The target is a YadA-like family protein from Avibacterium, possibly a single domain of it. The site lies mostly on its β-strands, where hydrophobic and aromatic side chains sit beside an arginine and a polar loop.

Target sequence: MKDTDVTNLGQVKSMISGSESRLNSKIDKTDRKLRAGVAGATAIASIPQATMPGRGLVGLGVASYGGQNAVAVGYSRISDNNKVIIKLNAGTNSQGDYSVGAGIGYQW

The starting binder, a three-helix miniprotein of 91 residues: DKEKEEERLAKELAREIKRFNELEAELKKNEKKRPAVKEVKKEMAKANIEFAIEEPKEPDESGAERDIRILKKLIKIFRKFIKLLEKIKAQ

The predicted pose of the binder on its target:
Amino acid sequence: MKDTDVTNLGQVKSMISGSESRLNSKIDKTDRKLRAGVAGATAIASIPQATMPGRGLVGLGVASYGGQNAVAVGYSRISDNNKVIIKLNAGTNSQGDYSVGAGIGYQW
Amino acid sequence: DKEKEEERLAKELAREIKRFNELEAELKKNEKKRPAVKEVKKEMAKANIEFAIEEPKEPDESGAERDIRILKKLIKIFRKFIKLLEKIKAQ
């Protein structure tokens, strides 16, 4: 086996190891961001809803998921005639990402 | 009358919410535009929080008048951020 053959194998092994390290780091970062996103959605889902016509509610939600945390603020209102329900939400998570949401419903 | 106007505004708000969600989803497919979309969402989160805090403190109005005012304000908020997303799309 020539010296150049051993050197080339070592270069290939080093390149593979470096690529694996970079891919693992990207996977870990993506995993954390996704878990933080789930925490954000859970925090929003935990915010209480207004229950009385003509009333509004401001609420807080907090959640954790997979080692990530989130906090959210929400507003909801039922119209005076009890036909329209609105929701508006905003949150942030431990990965520094933001969630926003809104919903509208009719009831009869 | 006021009930008909409220229903019209509620439908309009639903359309604006749908438009915002569709535009955000479209833009997030472009990796280069994701940081700009994140900034718009940050500003929208601030606007949503300001709206939520300020609305419970508003002076007394008739119920129908208050509902109409709130719906109009929410429509304006969504249109503002739709315009920002449309600018990102055009880049």

All structures and binding outcomes here are computed predictions, and none comes from an experiment. Each design adds substitutions to the best one so far, called the reference, and is compared with it.

## Design 1

Q: For the A64K and L71N variant, in which direction, if any, does predicted binding move?

A: Sharply downward. Both positions lie in binder helix 3 and, before and after, only graze the target, 64 at Asp80 and 71 at Ile86. Elsewhere, binder Glu6 loses its hydrogen bond to target Ser79, while binder Lys41 meets target Val100. A polar asparagine may disturb the helix's hydrophobic packing, but the contacts hardly explain so large a drop.

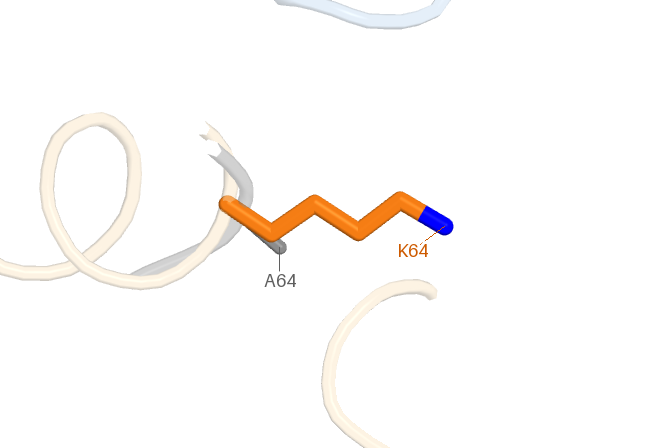
A64K, with the old side chain gray and the new one orange; target residues, blue in close-ups, are too distant to appear here. Each close-up shows one of several predicted models, with close polar atoms joined by dashes; some don't hold up in repeat predictions, and the text doesn't count them.

## Design 2

Q: Briefly, what do E7M and F51Y do to predicted binding?

A: They impair it. In helix 1, Met7 rests against target Tyr106, which the glutamate only brushes. In helix 2, Tyr51 keeps the phenylalanine's contacts with target Tyr75 and Leu88. Binder Phe20, however, leaves target Val100. That loss, or a hydroxyl in hydrophobic surroundings, may outweigh the gain.

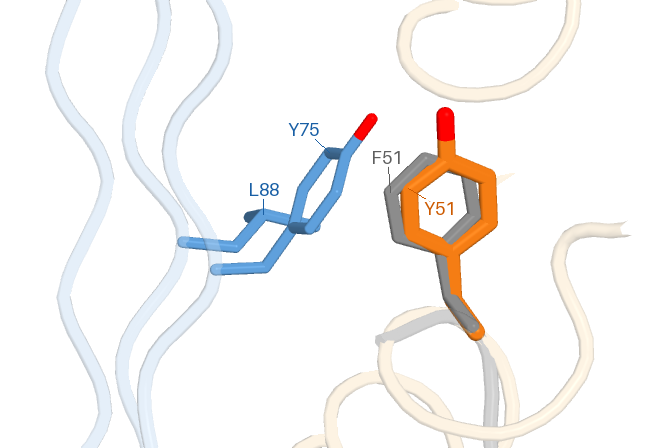
F51Y beside target Tyr75 and Leu88.

## Design 3

Q: Is N48A with D67E predicted to be affinity-enhancing, affinity-reducing or affinity-neutral?

A: Affinity-reducing, in the model. Ala48 in helix 2 still touches target Leu88 but lacks the asparagine's hydrogen bond to the target Asn89 backbone. Glu67 in helix 3 keeps the salt bridge to target Arg77, yet loses the backbone hydrogen bond to target Asp80 and brings its charge near that acid. Contacts with target Ala90 and Val100 also thin out. The longer acid probably fits this loop poorly, though either substitution could be responsible.

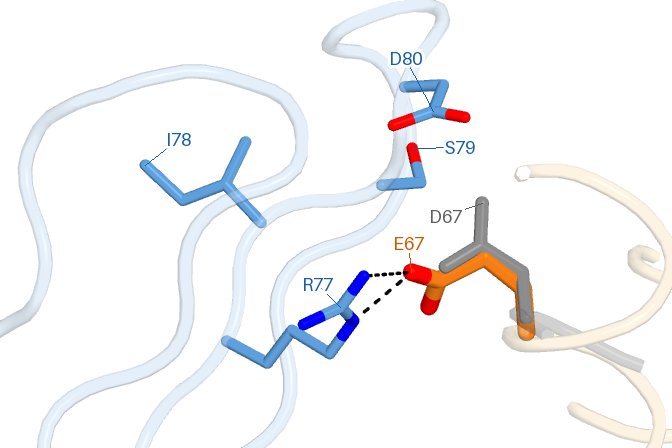
D67E with target Arg77, Ile78, Ser79 and Asp80.

## Design 4

Q: True or false: compared with the reference, N48M changes predicted binding very little.

A: False; predicted binding improves, and N48M is carried forward. Binder Asn48 touches target Leu88 and hydrogen-bonds to the Asn89 backbone, whereas Met48 lies against target Val100. As the only substitution, it earns the credit. A long, flexible hydrophobic side chain seems worth more on this nonpolar patch than the hydrogen bond it gives up.

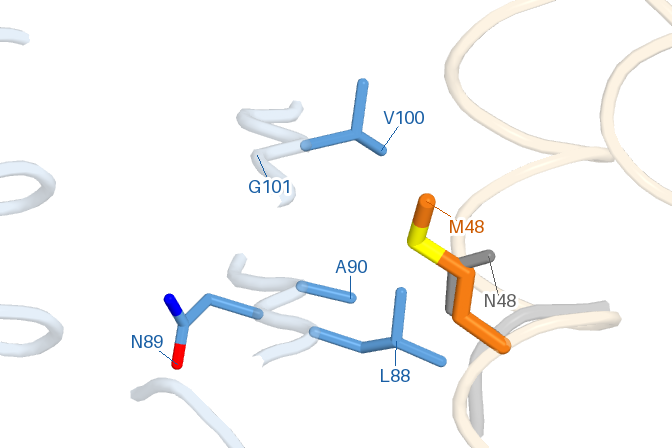
N48M among target Leu88, Asn89, Ala90, Val100 and Gly101.

## Design 5

Q: How would E6L and D67E change the modelled interaction with the target?

A: They would greatly weaken it, leaving no reliable model of the complex. In the reference, Glu6 of helix 1 lightly touches target Ser79, Asn81 and Val84, while binder Asp67 bonds to target Arg77 and the Asp80 backbone. A second setback involving D67E casts suspicion on the longer acid without isolating it.

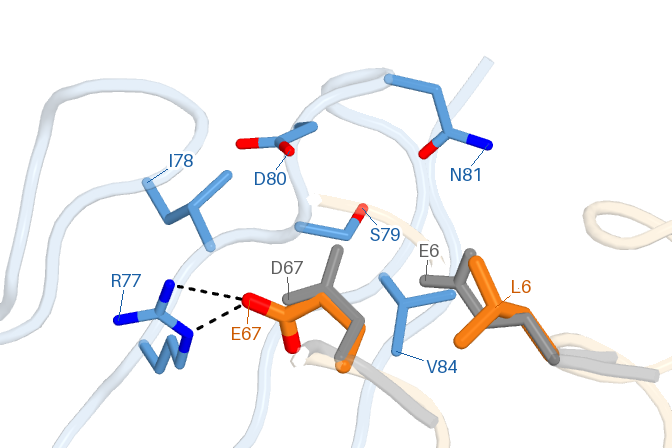
D67E and E6L around target Arg77, Ser79, Asp80, Asn81 and Val84.

## Design 6

Q: For the F78W variant, which way, if any, does computed binding shift?

A: There is no clear shift, so the reference stays. In helix 3, tryptophan covers target Leu88 and Ala102 just as phenylalanine does. Binder Glu7 gains contact with target Tyr106, while binder Phe20 loses target Val100. The patch apparently accepts a larger ring without rewarding it.

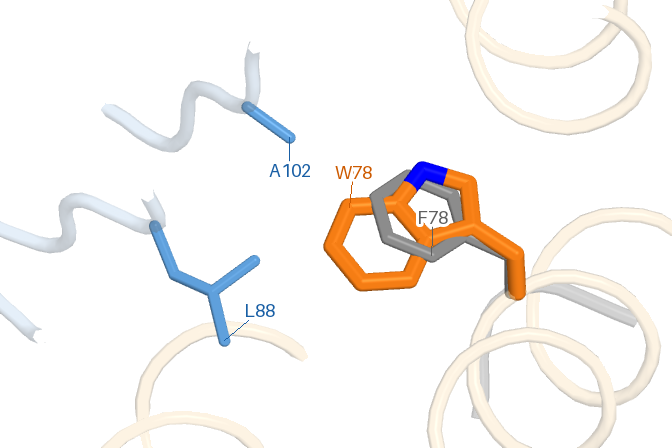
F78W beside target Leu88 and Ala102.

## Design 7

Q: In brief, how do E55I and I70L affect predicted binding?

A: They impair it severely. In the reference, Glu55 of helix 2 hydrogen-bonds to target Tyr75, and Ile70 of helix 3 leans on target Arg77. Isoleucine at 55 cannot make that bond, a plausible cost, but the variant's placement is too uncertain to read new contacts.

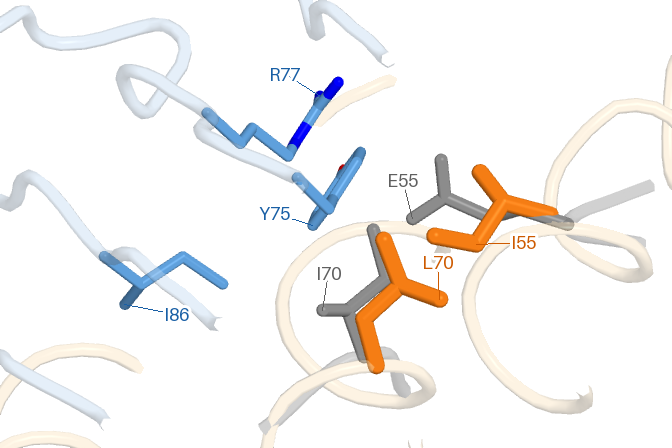
I70L and E55I with target Tyr75, Arg77 and Ile86.

## Design 8

Q: Would you expect I17M with E55L to enhance affinity, reduce it or leave it unchanged?

A: Predicted affinity is greatly reduced, and no dependable binding arrangement emerges. The pair replaces helix 1's Ile17, which sits on target Ala102, and again removes the binder glutamate that bonds to target Tyr75. Position 55 may need a polar side chain, although Met17 could also contribute.

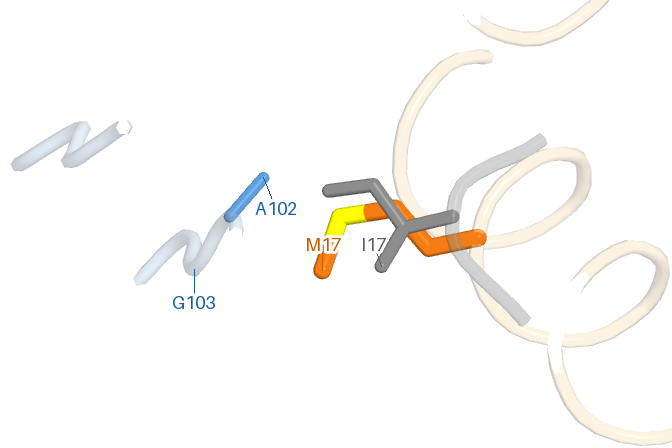
I17M near target Ala102 and Gly103.

## Design 9

Q: True or false: F20H and K41L leave predicted binding close to that of the reference.

A: False; predicted binding deteriorates. Phe20 in helix 1 rests on target Val100, whereas His20 finds no lasting contact. Lys41 in helix 2 lies along target Tyr98 and Val100 and hydrogen-bonds to the Tyr98 backbone; Leu41 merely skims Val100. Lysine probably suits this spot by offering both a hydrocarbon stem and a polar tip, but the two losses cannot be separated.

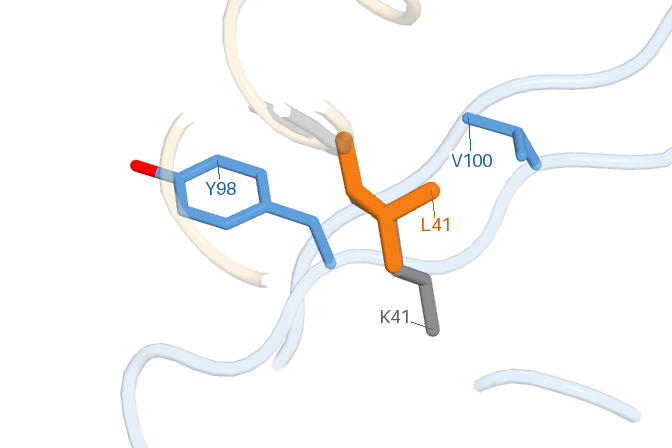
K41L with target Tyr98 and Val100.

## Design 10

Q: What would E6D and K41P do to the modelled interaction?

A: They would weaken it drastically, and the binder can no longer be placed with confidence. Asp6 shortens a side chain that only just reaches target Ser79, Asn81 and Val84. Pro41 removes the lysine's bond to target Tyr98 and, lacking a backbone amide hydrogen, may also distort helix 2.

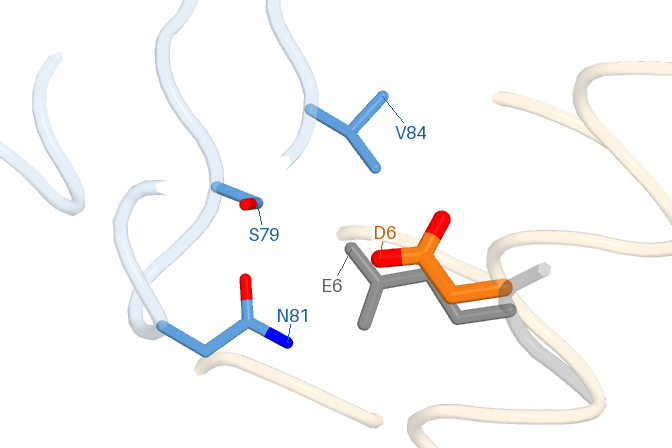
E6D near target Ser79, Asn81 and Val84.

## Design 11

Q: For the P56M and A64L variant, what is the direction of any change in predicted binding?

A: Upward, and both substitutions join the reference. Pro56 in helix 2 has no stable partner, but Met56 reaches target Val58. Binder Ala64 only grazes target Asp80, while Leu64 settles against target Asn81. Binder Glu6 gains a hydrogen bond to that asparagine, and binder Ala52 loses target Tyr75. Added packing and removal of a helical proline could each help.

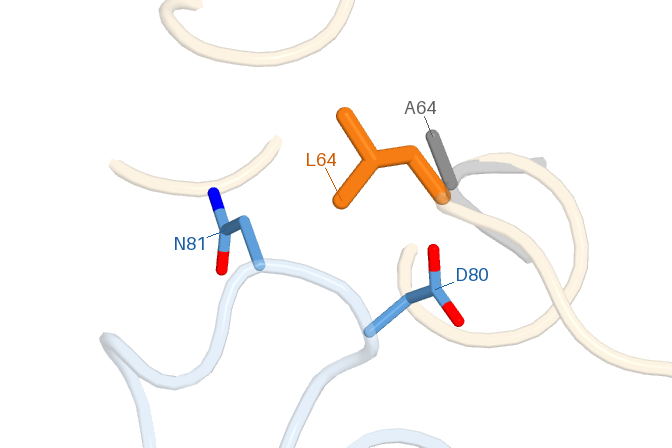
A64L beside target Asp80 and Asn81.

## Design 12

Q: Briefly, what do E55P and D67S mean for computed binding?

A: They impair it heavily, with no trustworthy complex to inspect. Binder Glu55, which in this reference rests against target Tyr75, becomes a proline that may disrupt helix 2. Neutral Ser67 cannot reproduce the aspartate's salt bridge with target Arg77. Either change could account for the fall.

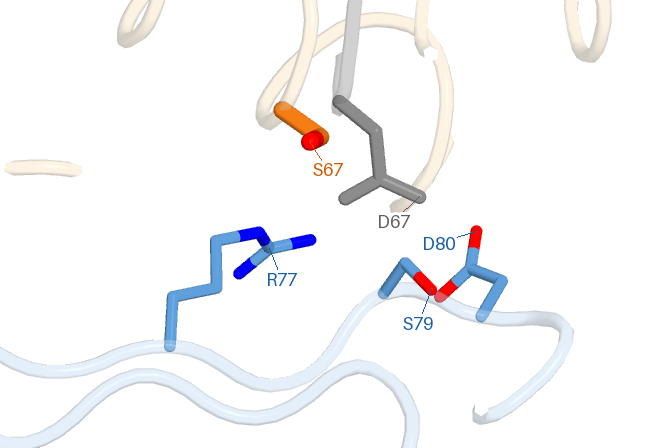
D67S with target Arg77, Ser79 and Asp80.

## Design 13

Q: Does the model class E3D with I70H as affinity-enhancing, affinity-reducing or affinity-neutral?

A: Strongly affinity-reducing, as predicted here. In helix 1, Asp3 trades the glutamate's salt bridge with target Lys83 for a hydrogen bond to target Asn81. Binder His70 still touches target Arg77. Target Asp80 gains a hydrogen bond from the binder's Gly63 backbone but now lies close to binder Asp67. Poorer charge pairing, or a polar ring at 70, may explain the result.

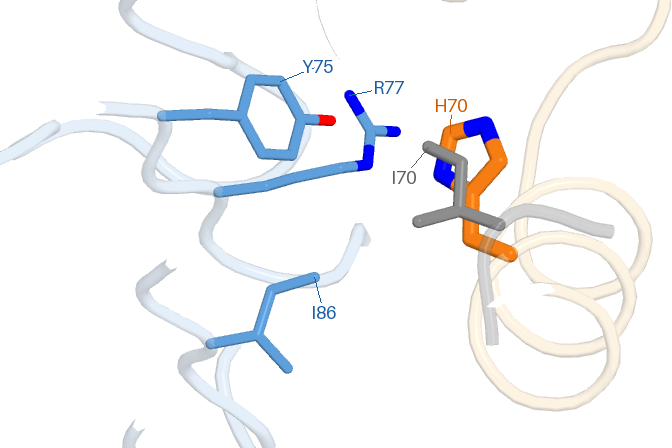
I70H among target Tyr75, Arg77 and Ile86.

## Design 14

Q: True or false: K2L and R66V make little difference to predicted binding.

A: False; predicted binding improves, and both are carried forward. Position 2 in helix 1 has no persistent target contact either way. Arg66 in helix 3 presses its positive charge against target Arg77, which Val66 scarcely reaches. In the binder's loop, the Glu61 backbone now hydrogen-bonds to that arginine, and Ser62 meets target Gly54. Relief of repulsion is the likeliest reason, though R66V is not tested alone.

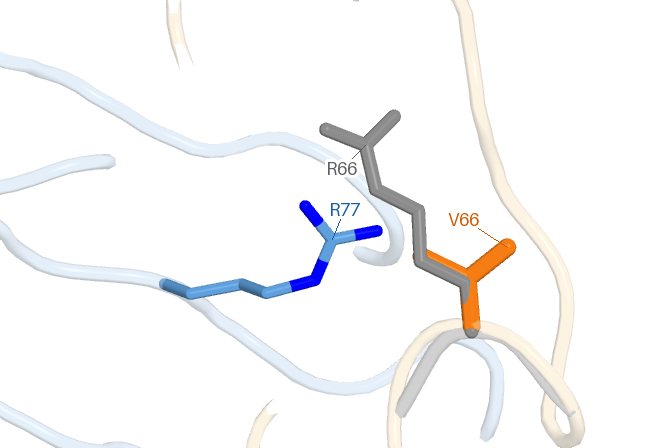
R66V beside target Arg77.

## Design 15

Q: How would E3M and M48L alter the predicted interaction?

A: They would weaken it. Binder position 3 now only brushes target Asn81 and Lys83, with either residue. Binder Met48 spans target Ala90 and Val100, while Leu48 keeps just Val100. Binder Ile49 picks up Ala90, but binder Glu7 and Phe78 lose target Tyr106 and Leu88, respectively. Branched leucine may fit the patch less well than methionine, though E3M could share the blame.

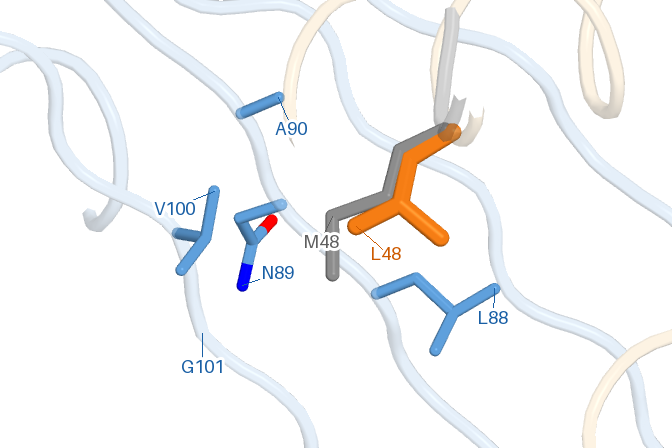
M48L among target Leu88, Asn89, Ala90, Val100 and Gly101.

## Design 16

Q: For the I70V and L84E variant, does predicted binding go up, go down or hold?

A: It holds about level, and neither substitution is kept. Both lie in helix 3. Val70 preserves the isoleucine's contact with target Arg77, and binder position 84 has no regular target partner before or after. The Glu61 backbone bond from the binder to Arg77 disappears, suggesting that it is dispensable.

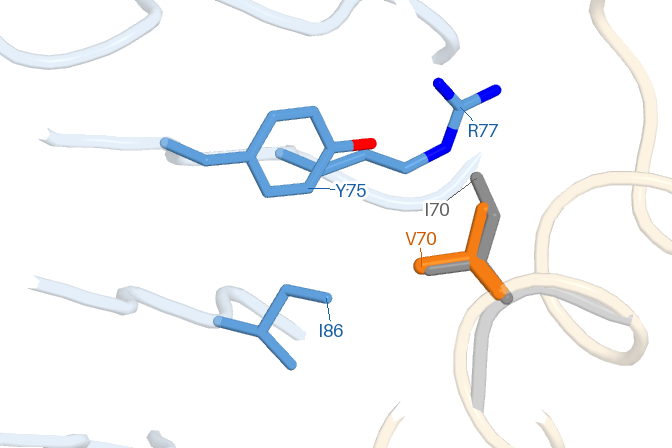
I70V with target Tyr75, Arg77 and Ile86.

## Design 17

Q: In short, what is the effect of S62P and L64Y on predicted binding?

A: They impair it. Pro62 in the binder's loop keeps the serine's contact with target Gly54, and Tyr64 touches target Asp80 as well as Asn81. New contacts form elsewhere, but binder Glu6 loses its hydrogen bonds to target Ser79 and Asn81 and its contact with target Val84. The bulky tyrosine may be displacing it.

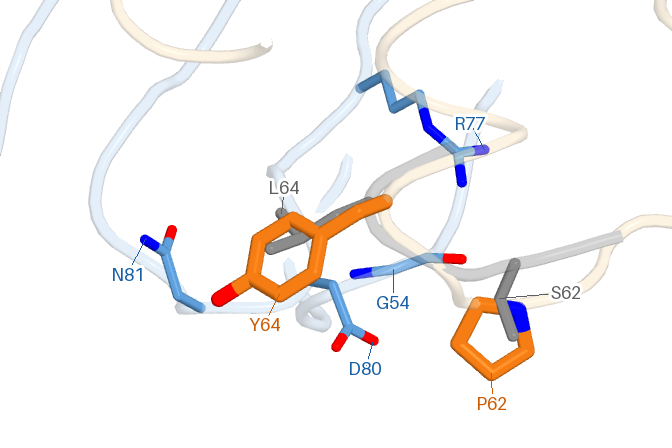
S62P and L64Y with target Gly54, Arg77, Asp80 and Asn81.

## What the target asks of a binder

Design 14 is the best overall. It carries K2L, N48M, P56M, A64L and R66V, and is predicted to bind far better than the start, with a confidently modelled interface.

Final sequence: DLEKEEERLAKELAREIKRFNELEAELKKNEKKRPAVKEVKKEMAKAMIEFAIEEMKEPDESGLEVDIRILKKLIKIFRKFIKLLEKIKAQ

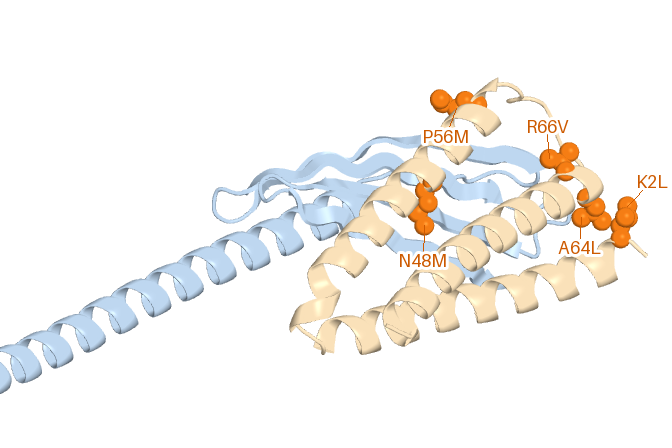
The final complex, with the target pale blue, the binder pale orange and the side chains that differ from the start as orange spheres.

On the strands, the predictions favor broad hydrophobic coverage. Binder Leu13, Ile17 and Phe20 cover target Ile104, Ala102 and Val100, while binder Phe51, Leu74 and Phe78 gather around target Leu88. Flexible methionines suit binder position 48, over target Ala90 and Val100, and position 56, over target Val58, though only the gain at 48 is isolated.

Around this patch, they favor well-fitted polar side chains: binder Asp67 for target Arg77 and the Asp80 backbone, binder Glu6 for target Ser79 and Asn81, binder Lys41 for target Tyr98, and binder Glu55 beside target Tyr75. Aliphatic residues suit binder positions 64, 66 and 70.

The predictions argue against like charges near target Arg77 or Asp80, prolines in helix 2, and hydrophobic replacements for binder Lys41 or Glu55. These warnings come from paired substitutions, so each remains an inference.